# Reading a minibinder interface on a bacterial acyl-CoA thioesterase

The starting design is a 94-residue minibinder that lays a strand alongside a strand of its target, a bacterial acyl-CoA thioesterase, while three helices and their loops cover the neighbouring surface.

Target: MVGQQFVHRTEVRVRFGDTDPYGIVYFVSYFRYCHRAIEEYLRALGLKPEETFRNVGEGFGLPIVEAQCRFLRPARYGDLLVVETRIQELRPRALIFAFEFFPTGGQDLLARGTANLVAINRQWQAIEIPARVRQILTQTAGKPGNG

Starting binder: SVFSEKTKEFIVNTSAAALAMPGGFAALLGKNIKLDAMLYIPRAEKDLLELFLYVAKELKEKFEKKGDSKENKKIVEFLKKNIKETEKELKELN

A model of the two together, with the target as the first chain:
Amino acid sequence: MVGQQFVHRTEVRVRFGDTDPYGIVYFVSYFRYCHRAIEEYLRALGLKPEETFRNVGEGFGLPIVEAQCRFLRPARYGDLLVVETRIQELRPRALIFAFEFFPTGGQDLLARGTANLVAINRQWQAIEIPARVRQILTQTAGKPGNG
Amino acid sequence: SVFSEKTKEFIVNTSAAALAMPGGFAALLGKNIKLDAMLYIPRAEKDLLELFLYVAKELKEKFEKKGDSKENKKIVEFLKKNIKETEKELKELN
């Protein structure tokens, strides 16, 4: 397989509770959509989110430590959106997801964002991403880092 | 809270400014919103709903203090409804 980057597509229906009084998607809602998109991305690779972000048996976590979103066009109550999710960067101890939001069937970029995940041990110290997880992430991430 | 006080304050102030504008949240087009937190993905939905609830309560207080204009009353009533819906959603997650 030529080094194509895996992009997962998550569909989201904008609910009434996701919006402001004018029917425009509330910005916090985009972070909730990103969280679901990450879960679906991991499941598509065969990783269980509940065992990847916190694995008691293996003694690691991979929490989100930072996220950001830039808003370009409004989305409204009742819209169907697609979140395109990809790995922007895979470092020895960190994983950065990138997100792009589109209306279903359209190409107008509504928003773009990132989420930074850092691998930690039980003492909350940064560690290398476990080799098992890294191998799975690198199968489709395009340009994996060799550690 | 899993979110910094600076992040929460920025979100409240930015949201209040947007709600005071015609078009509401559309006033944030072109802006970048950054969250610093320690979120485990299985809990992220709950933590984000808790943030939304905190922000909504702070906004309700701000608009209640701005006076009884027709516009402020509409915003307050909207926030009351969203607070109740968010509290219900949080309870269902537990």

Binder residues 30 to 39 make backbone hydrogen bonds along target I64 to F71. Binder helices 1 and 2 meet the target's aromatic patch of Y26, F27 and F31, and helix 3 reaches target F16 and P21. All structures here are modelled, and all effects on binding are predicted from them rather than measured. Each variant mutates the parent, the best binder so far.

## The loop before helix 2 and other contacts

The first variant combines M21Q, I41L and F52M. In the parent, M21 grazes target Y22, F52 rests on target Y26, and I41 sits among target H35, I38, E39, F53 and I64. If these mutations are made, binding is likely to be comparable, so the parent stays. L41 loses a backbone hydrogen bond to target H35 and contact with target E39, while M52 adds target V28 and R32. These changes may offset each other.

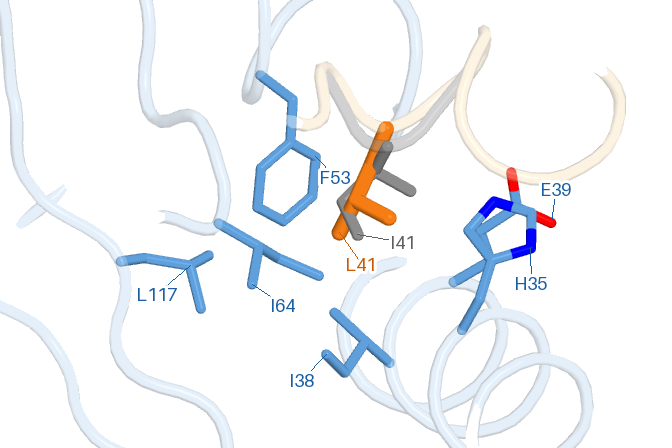
I41L among target H35, I38, E39, F53 and I64, with the old side chain gray, the new one orange and target residues blue. Dashes in these pictures mark polar contacts in a single prediction; the discussion ignores those that don't recur across predictions.

Next come S15V, F25Y and N32L. S15 hydrogen-bonds to target Y26, F25 lies against target D20 and Y26, and N32 hydrogen-bonds to target Q68. With these mutations, predicted binding comes out far weaker than for the parent. Y25 adds contact with target I24, but V15 and L32 offer only nonpolar contact. Losing their hydrogen bonds is a plausible cause, though no mutation is tested alone.

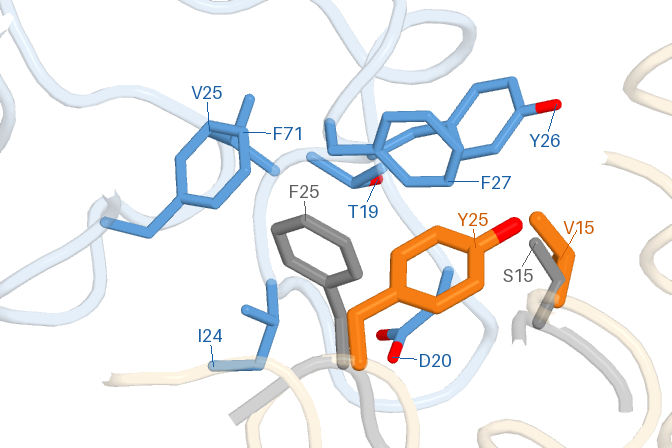
F25Y and S15V near target D20, I24, Y26 and F27.

Another variant pairs D36N, at a residue that only brushes target V65, with I41L in the pocket by target H35 and F53. If both were made, binding would probably be compromised. N36 lightly touches target V65 and E66, and L41 again lacks the bond to target H35. That loss may contribute, but it was tolerated earlier, so the contacts do not fully explain the drop.

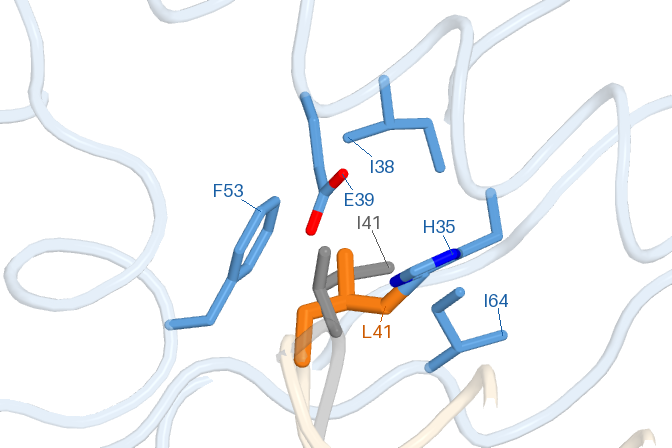
I41L beside target H35, I38, E39, F53 and I64.

Now I41L and F52M come without M21Q, altering the same pocket and the contact with target Y26. Binding is likely to be comparable to the parent's, and neither is kept. L41 touches just target H35 and F53, while M52 again reaches target V28 and R32. The match with the first variant suggests that M21Q matters little in this setting.

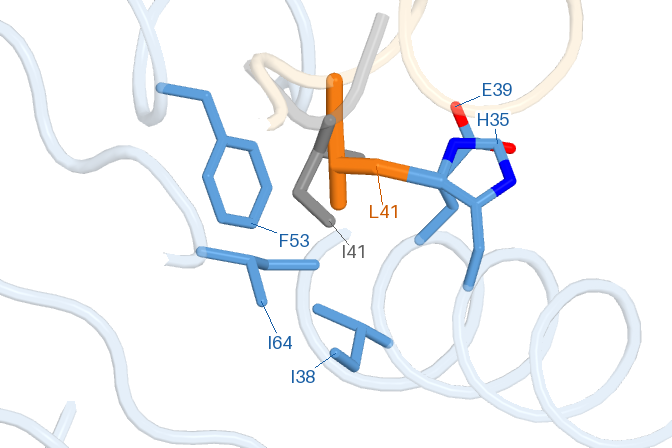
I41L with target H35, F53 and their neighbours.

I41S, F52M and F78Y change those two sites along with F78, which lies on target F16, D20 and P21. Predicted binding comes out stronger, and all three pass into the new parent. S41 hydrogen-bonds to target H35 and E39, M52 touches target Y26 and V28, and Y78 bonds to the backbone of target F16 and T19. A small hydroxyl group may suit the pocket's histidine and glutamate better than a hydrocarbon does, although the gain belongs to the whole set.

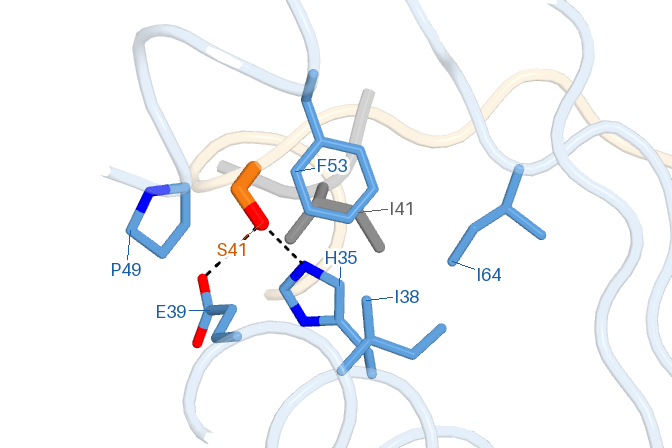
I41S among target H35, E39, P49 and F53.

## The paired strand and helix 2

Consider G23Y, K31Q and L51Y. G23 skims the target loop around Y22, K31 pairs its backbone with target F71, and L51 leans on target V28. If these were made, binding would probably be severely compromised. Q31 loses the backbone bond, Y51 finds no stable contact, and binder L48 leaves target F31. Disturbed strand pairing and a looser fit of helix 2 could both contribute.

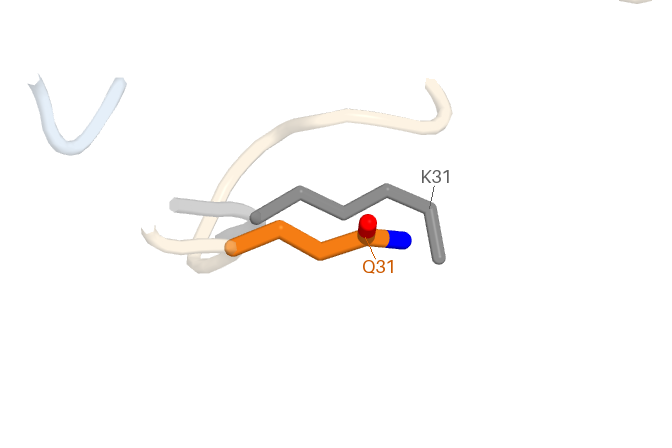
K31Q, with no target residue close enough to draw.

G23Y next appears with K31F, again changing the glycine near target Y22 and the residue paired with target F71. Binding is likely to be comparable, and the parent stands. Y23 remains peripheral, and F31 keeps the backbone bond, which needs no lysine side chain. Since G23Y is tolerated here, K31Q or L51Y is the likelier source of the previous loss.

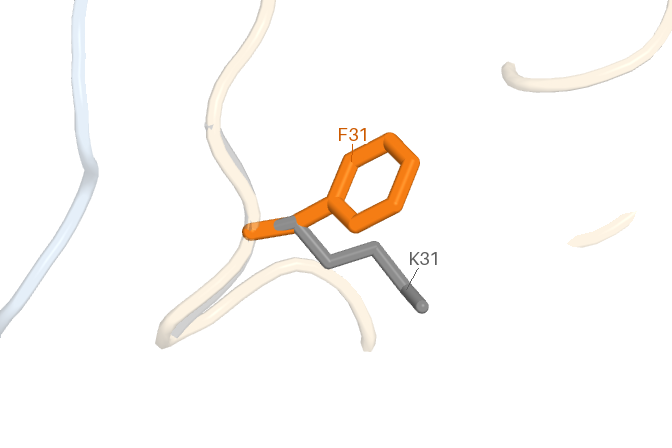
K31F, with no target residue within drawing range.

The next set is L35K, M52Y and E71I. L35 lies against target F31 and pairs with target A67, M52 covers target Y26 and V28, and binder E71 has no lasting target contact. Predicted binding comes out far weaker. The binder cannot be placed reliably, so its new contacts are unknown. A charge beside target F31 is one suspect, because burying lysine strips it of water.

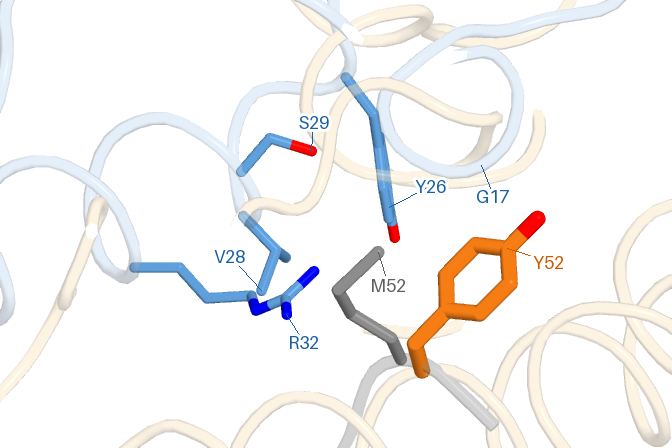
M52Y near target Y26, V28 and R32, with the variant laid onto the parent's pose.

## Around the target's D20 loop

M21Q now accompanies Y78F. M21 grazes target Y22, while Y78 hydrogen-bonds to the backbone of target F16 and T19. If both were made, binding would probably be improved, and this variant becomes the parent. Q21 stays marginal, and F78 gives up the hydrogen bonds but still covers target F16, T19, D20 and P21. The ring appears to matter more than the hydroxyl, though the contacts do not explain the gain.

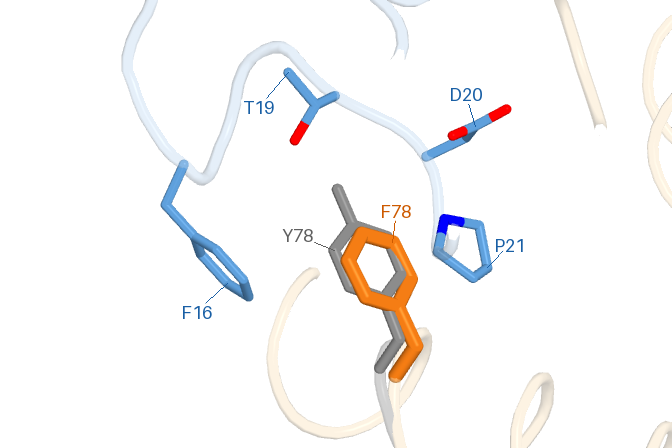
Y78F against target F16, T19, D20 and P21.

L19E, K34Y and F78V alter that ring, the leucine on target P21, and the lysine that forms a salt bridge with target E66. If they are made, binding is likely to be poorer. E19 puts a negative charge beside target D20, Y34 trades the salt bridge for a hydrogen bond, and V78 reaches only target P21. Repulsion, lost charge pairing and reduced coverage could each play a part.

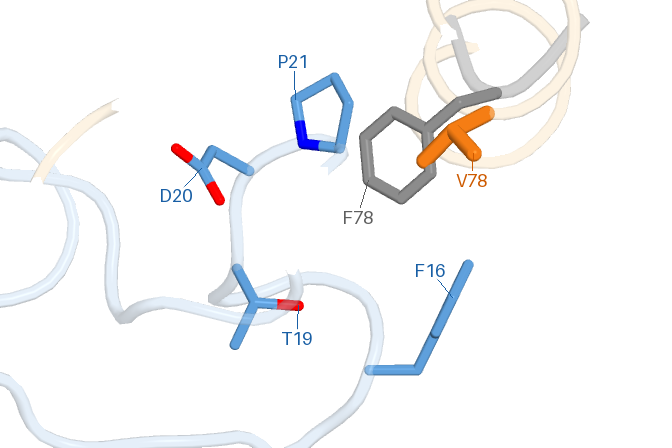
F78V beside target F16, T19, D20 and P21.

S15F, L19H and L39V replace residues that meet target Y26, P21 and I64, respectively. With them, predicted binding comes out far weaker. F15 loses the hydrogen bond to target Y26, F15 and H19 both contact target D20, and binder F25 loses its hold there. V39 keeps only its backbone bond. The new rings may be crowding the binder's own loop out of place.

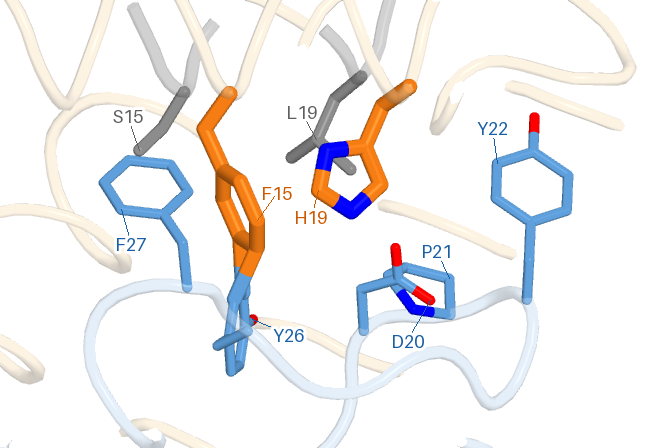
L19H and S15F near target D20, P21, Y22, Y26 and F27.

## The strand's end and the flanking helices

Take D36N, M38V and V55G. D36 sits near the like charge of target E66, M38 touches target P63, V65 and W124, and V55 scarcely reaches target Y26. If these were made, binding would probably be improved, and all three are carried forward. N36 hydrogen-bonds to target E66, V38 retains target P63 and W124, and G55 makes no lasting contact. Turning repulsion into a hydrogen bond may help. However, the earlier D36N variant lacked this bond and fared worse, so any benefit seems to depend on context.

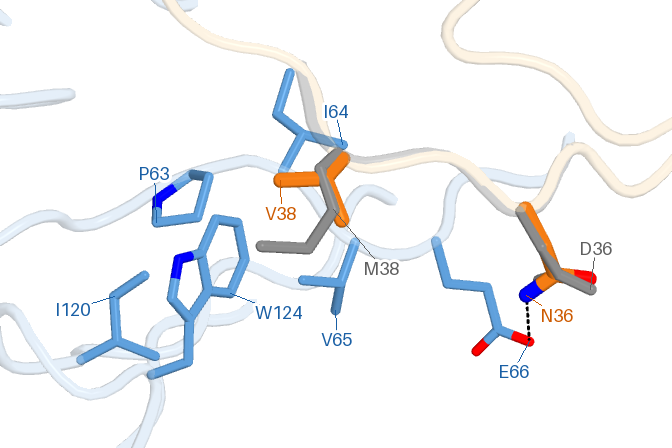
M38V and D36N near target P63, V65, E66 and W124.

L19K, L51F and E89D span all three helices. L19 rests on target D20 and P21, L51 touches target V28, and E89 forms a salt bridge with target R32. Binding is likely to be much poorer. K19 finds no steady partner despite the acidic target loop, F51 hardly meets target V28, and D89 pairs with target R15 instead. Binder F25 moves from target D20 and Y26 to target F71, R73 and P74, suggesting a costly loop rearrangement.

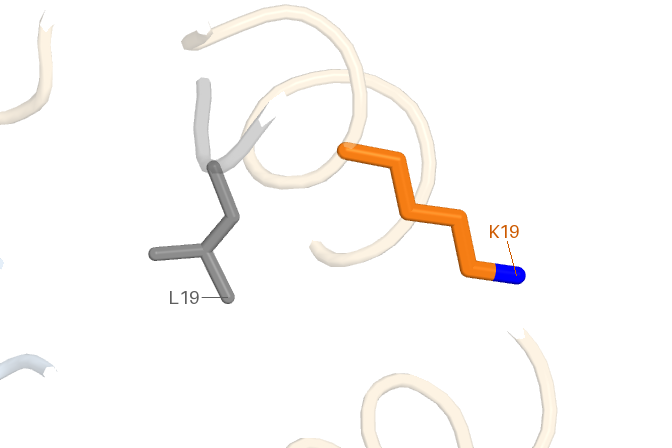
L19K, with the parent laid onto the new pose and no target residue close enough to draw.

## The strand over target F31

T14I, L35V and A44M change residues resting on target F27, F31 and H35, respectively. Predicted binding comes out far weaker than for the parent. Each new residue keeps that partner, and M44 adds target I64, yet binder I33 loses target F31 and binder S41 no longer nestles against target E39. The altered shapes may unsettle neighbouring contacts.

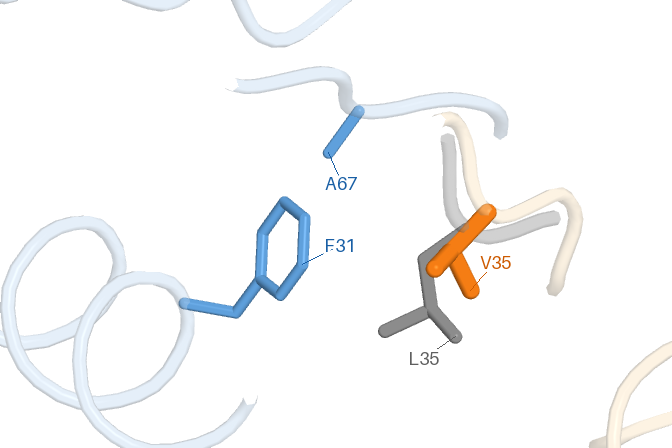
L35V beside target F31 and A67.

K31A and L35P affect residues whose backbones pair with target F71 and A67. If both were made, binding would probably be badly compromised. No dependable bound arrangement emerges. Proline lacks the amide hydrogen used in strand pairing, which makes L35P the likelier cause, though it is not isolated.

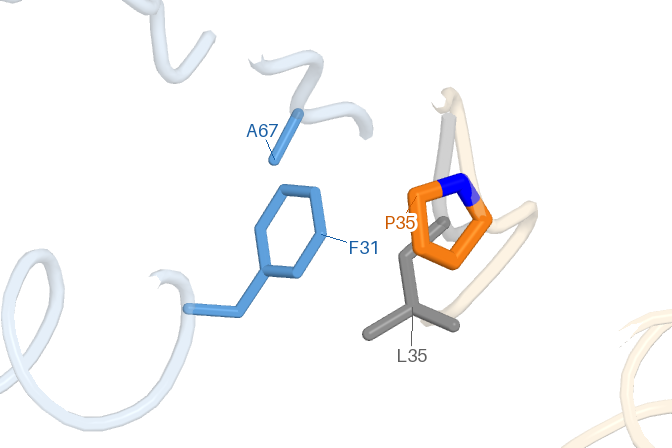
L35P with target F31 and A67.

S15G, I33L and L48W surround the aromatic patch. S15 bonds to target Y26, I33 fits among target F27, F31 and F71, and L48 touches target F31 and R32. If these mutations are made, binding is likely to be much poorer. W48 gains a hydrogen bond to target H35, but G15 loses its bond, L33 misses target F31, and binder S41 loses its bond to target E39. Tryptophan's added contacts apparently cannot make up for the disruption.

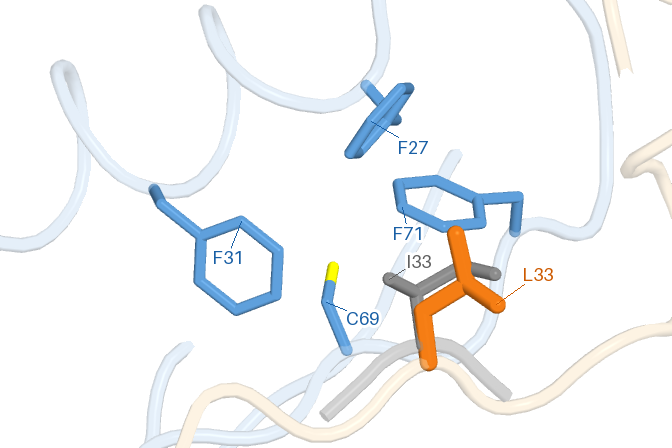
I33L among target F27, F31, C69 and F71.

## The whole interface

The best design carries M21Q, D36N, M38V, I41S, F52M and V55G. Its interface is modelled with confidence, and it is predicted to bind far better than the starting design.

Final binder: SVFSEKTKEFIVNTSAAALAQPGGFAALLGKNIKLNAVLYSPRAEKDLLELMLYGAKELKEKFEKKGDSKENKKIVEFLKKNIKETEKELKELN

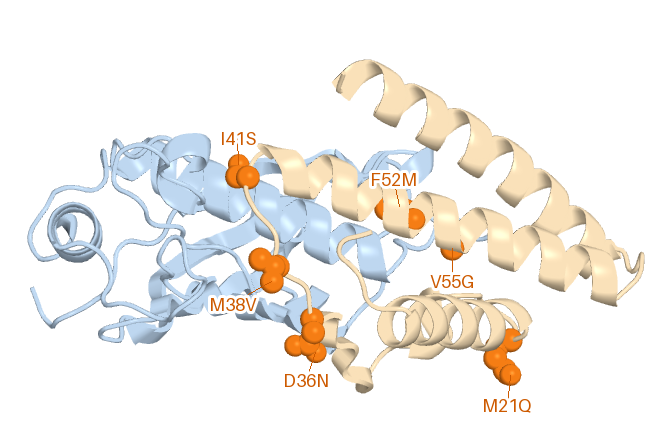
The final complex, with the target pale blue, the binder pale orange and side chains that differ from the start as orange spheres.

The predictions favor an intact binder strand paired along target I64 to F71, with I33 and L35 supplying closely fitted aliphatic side chains to target F31. On the strand's other face, they favor polar N32, K34 and N36 opposite target Q68 and E66. Beyond it, binder V38 and Y40 cover target P63 and W124, and the small, polar S41 meets target H35 and E39.

Elsewhere, the favored binder offers the S15 hydroxyl to target Y26, nonpolar L19 and aromatic F25 and F78 to the target's D20 loop, and L48, L51 and M52 to the surface around target V28 and F31. Acidic E45 and E89 pair with target R32.

Because the mutations came in groups, the cautions are inferences. The predictions argue against a charge of either sign at binder position 19, replacing S15 or L35, aromatic rings at 51, added bulk at 44 or 48, and shrinking F78.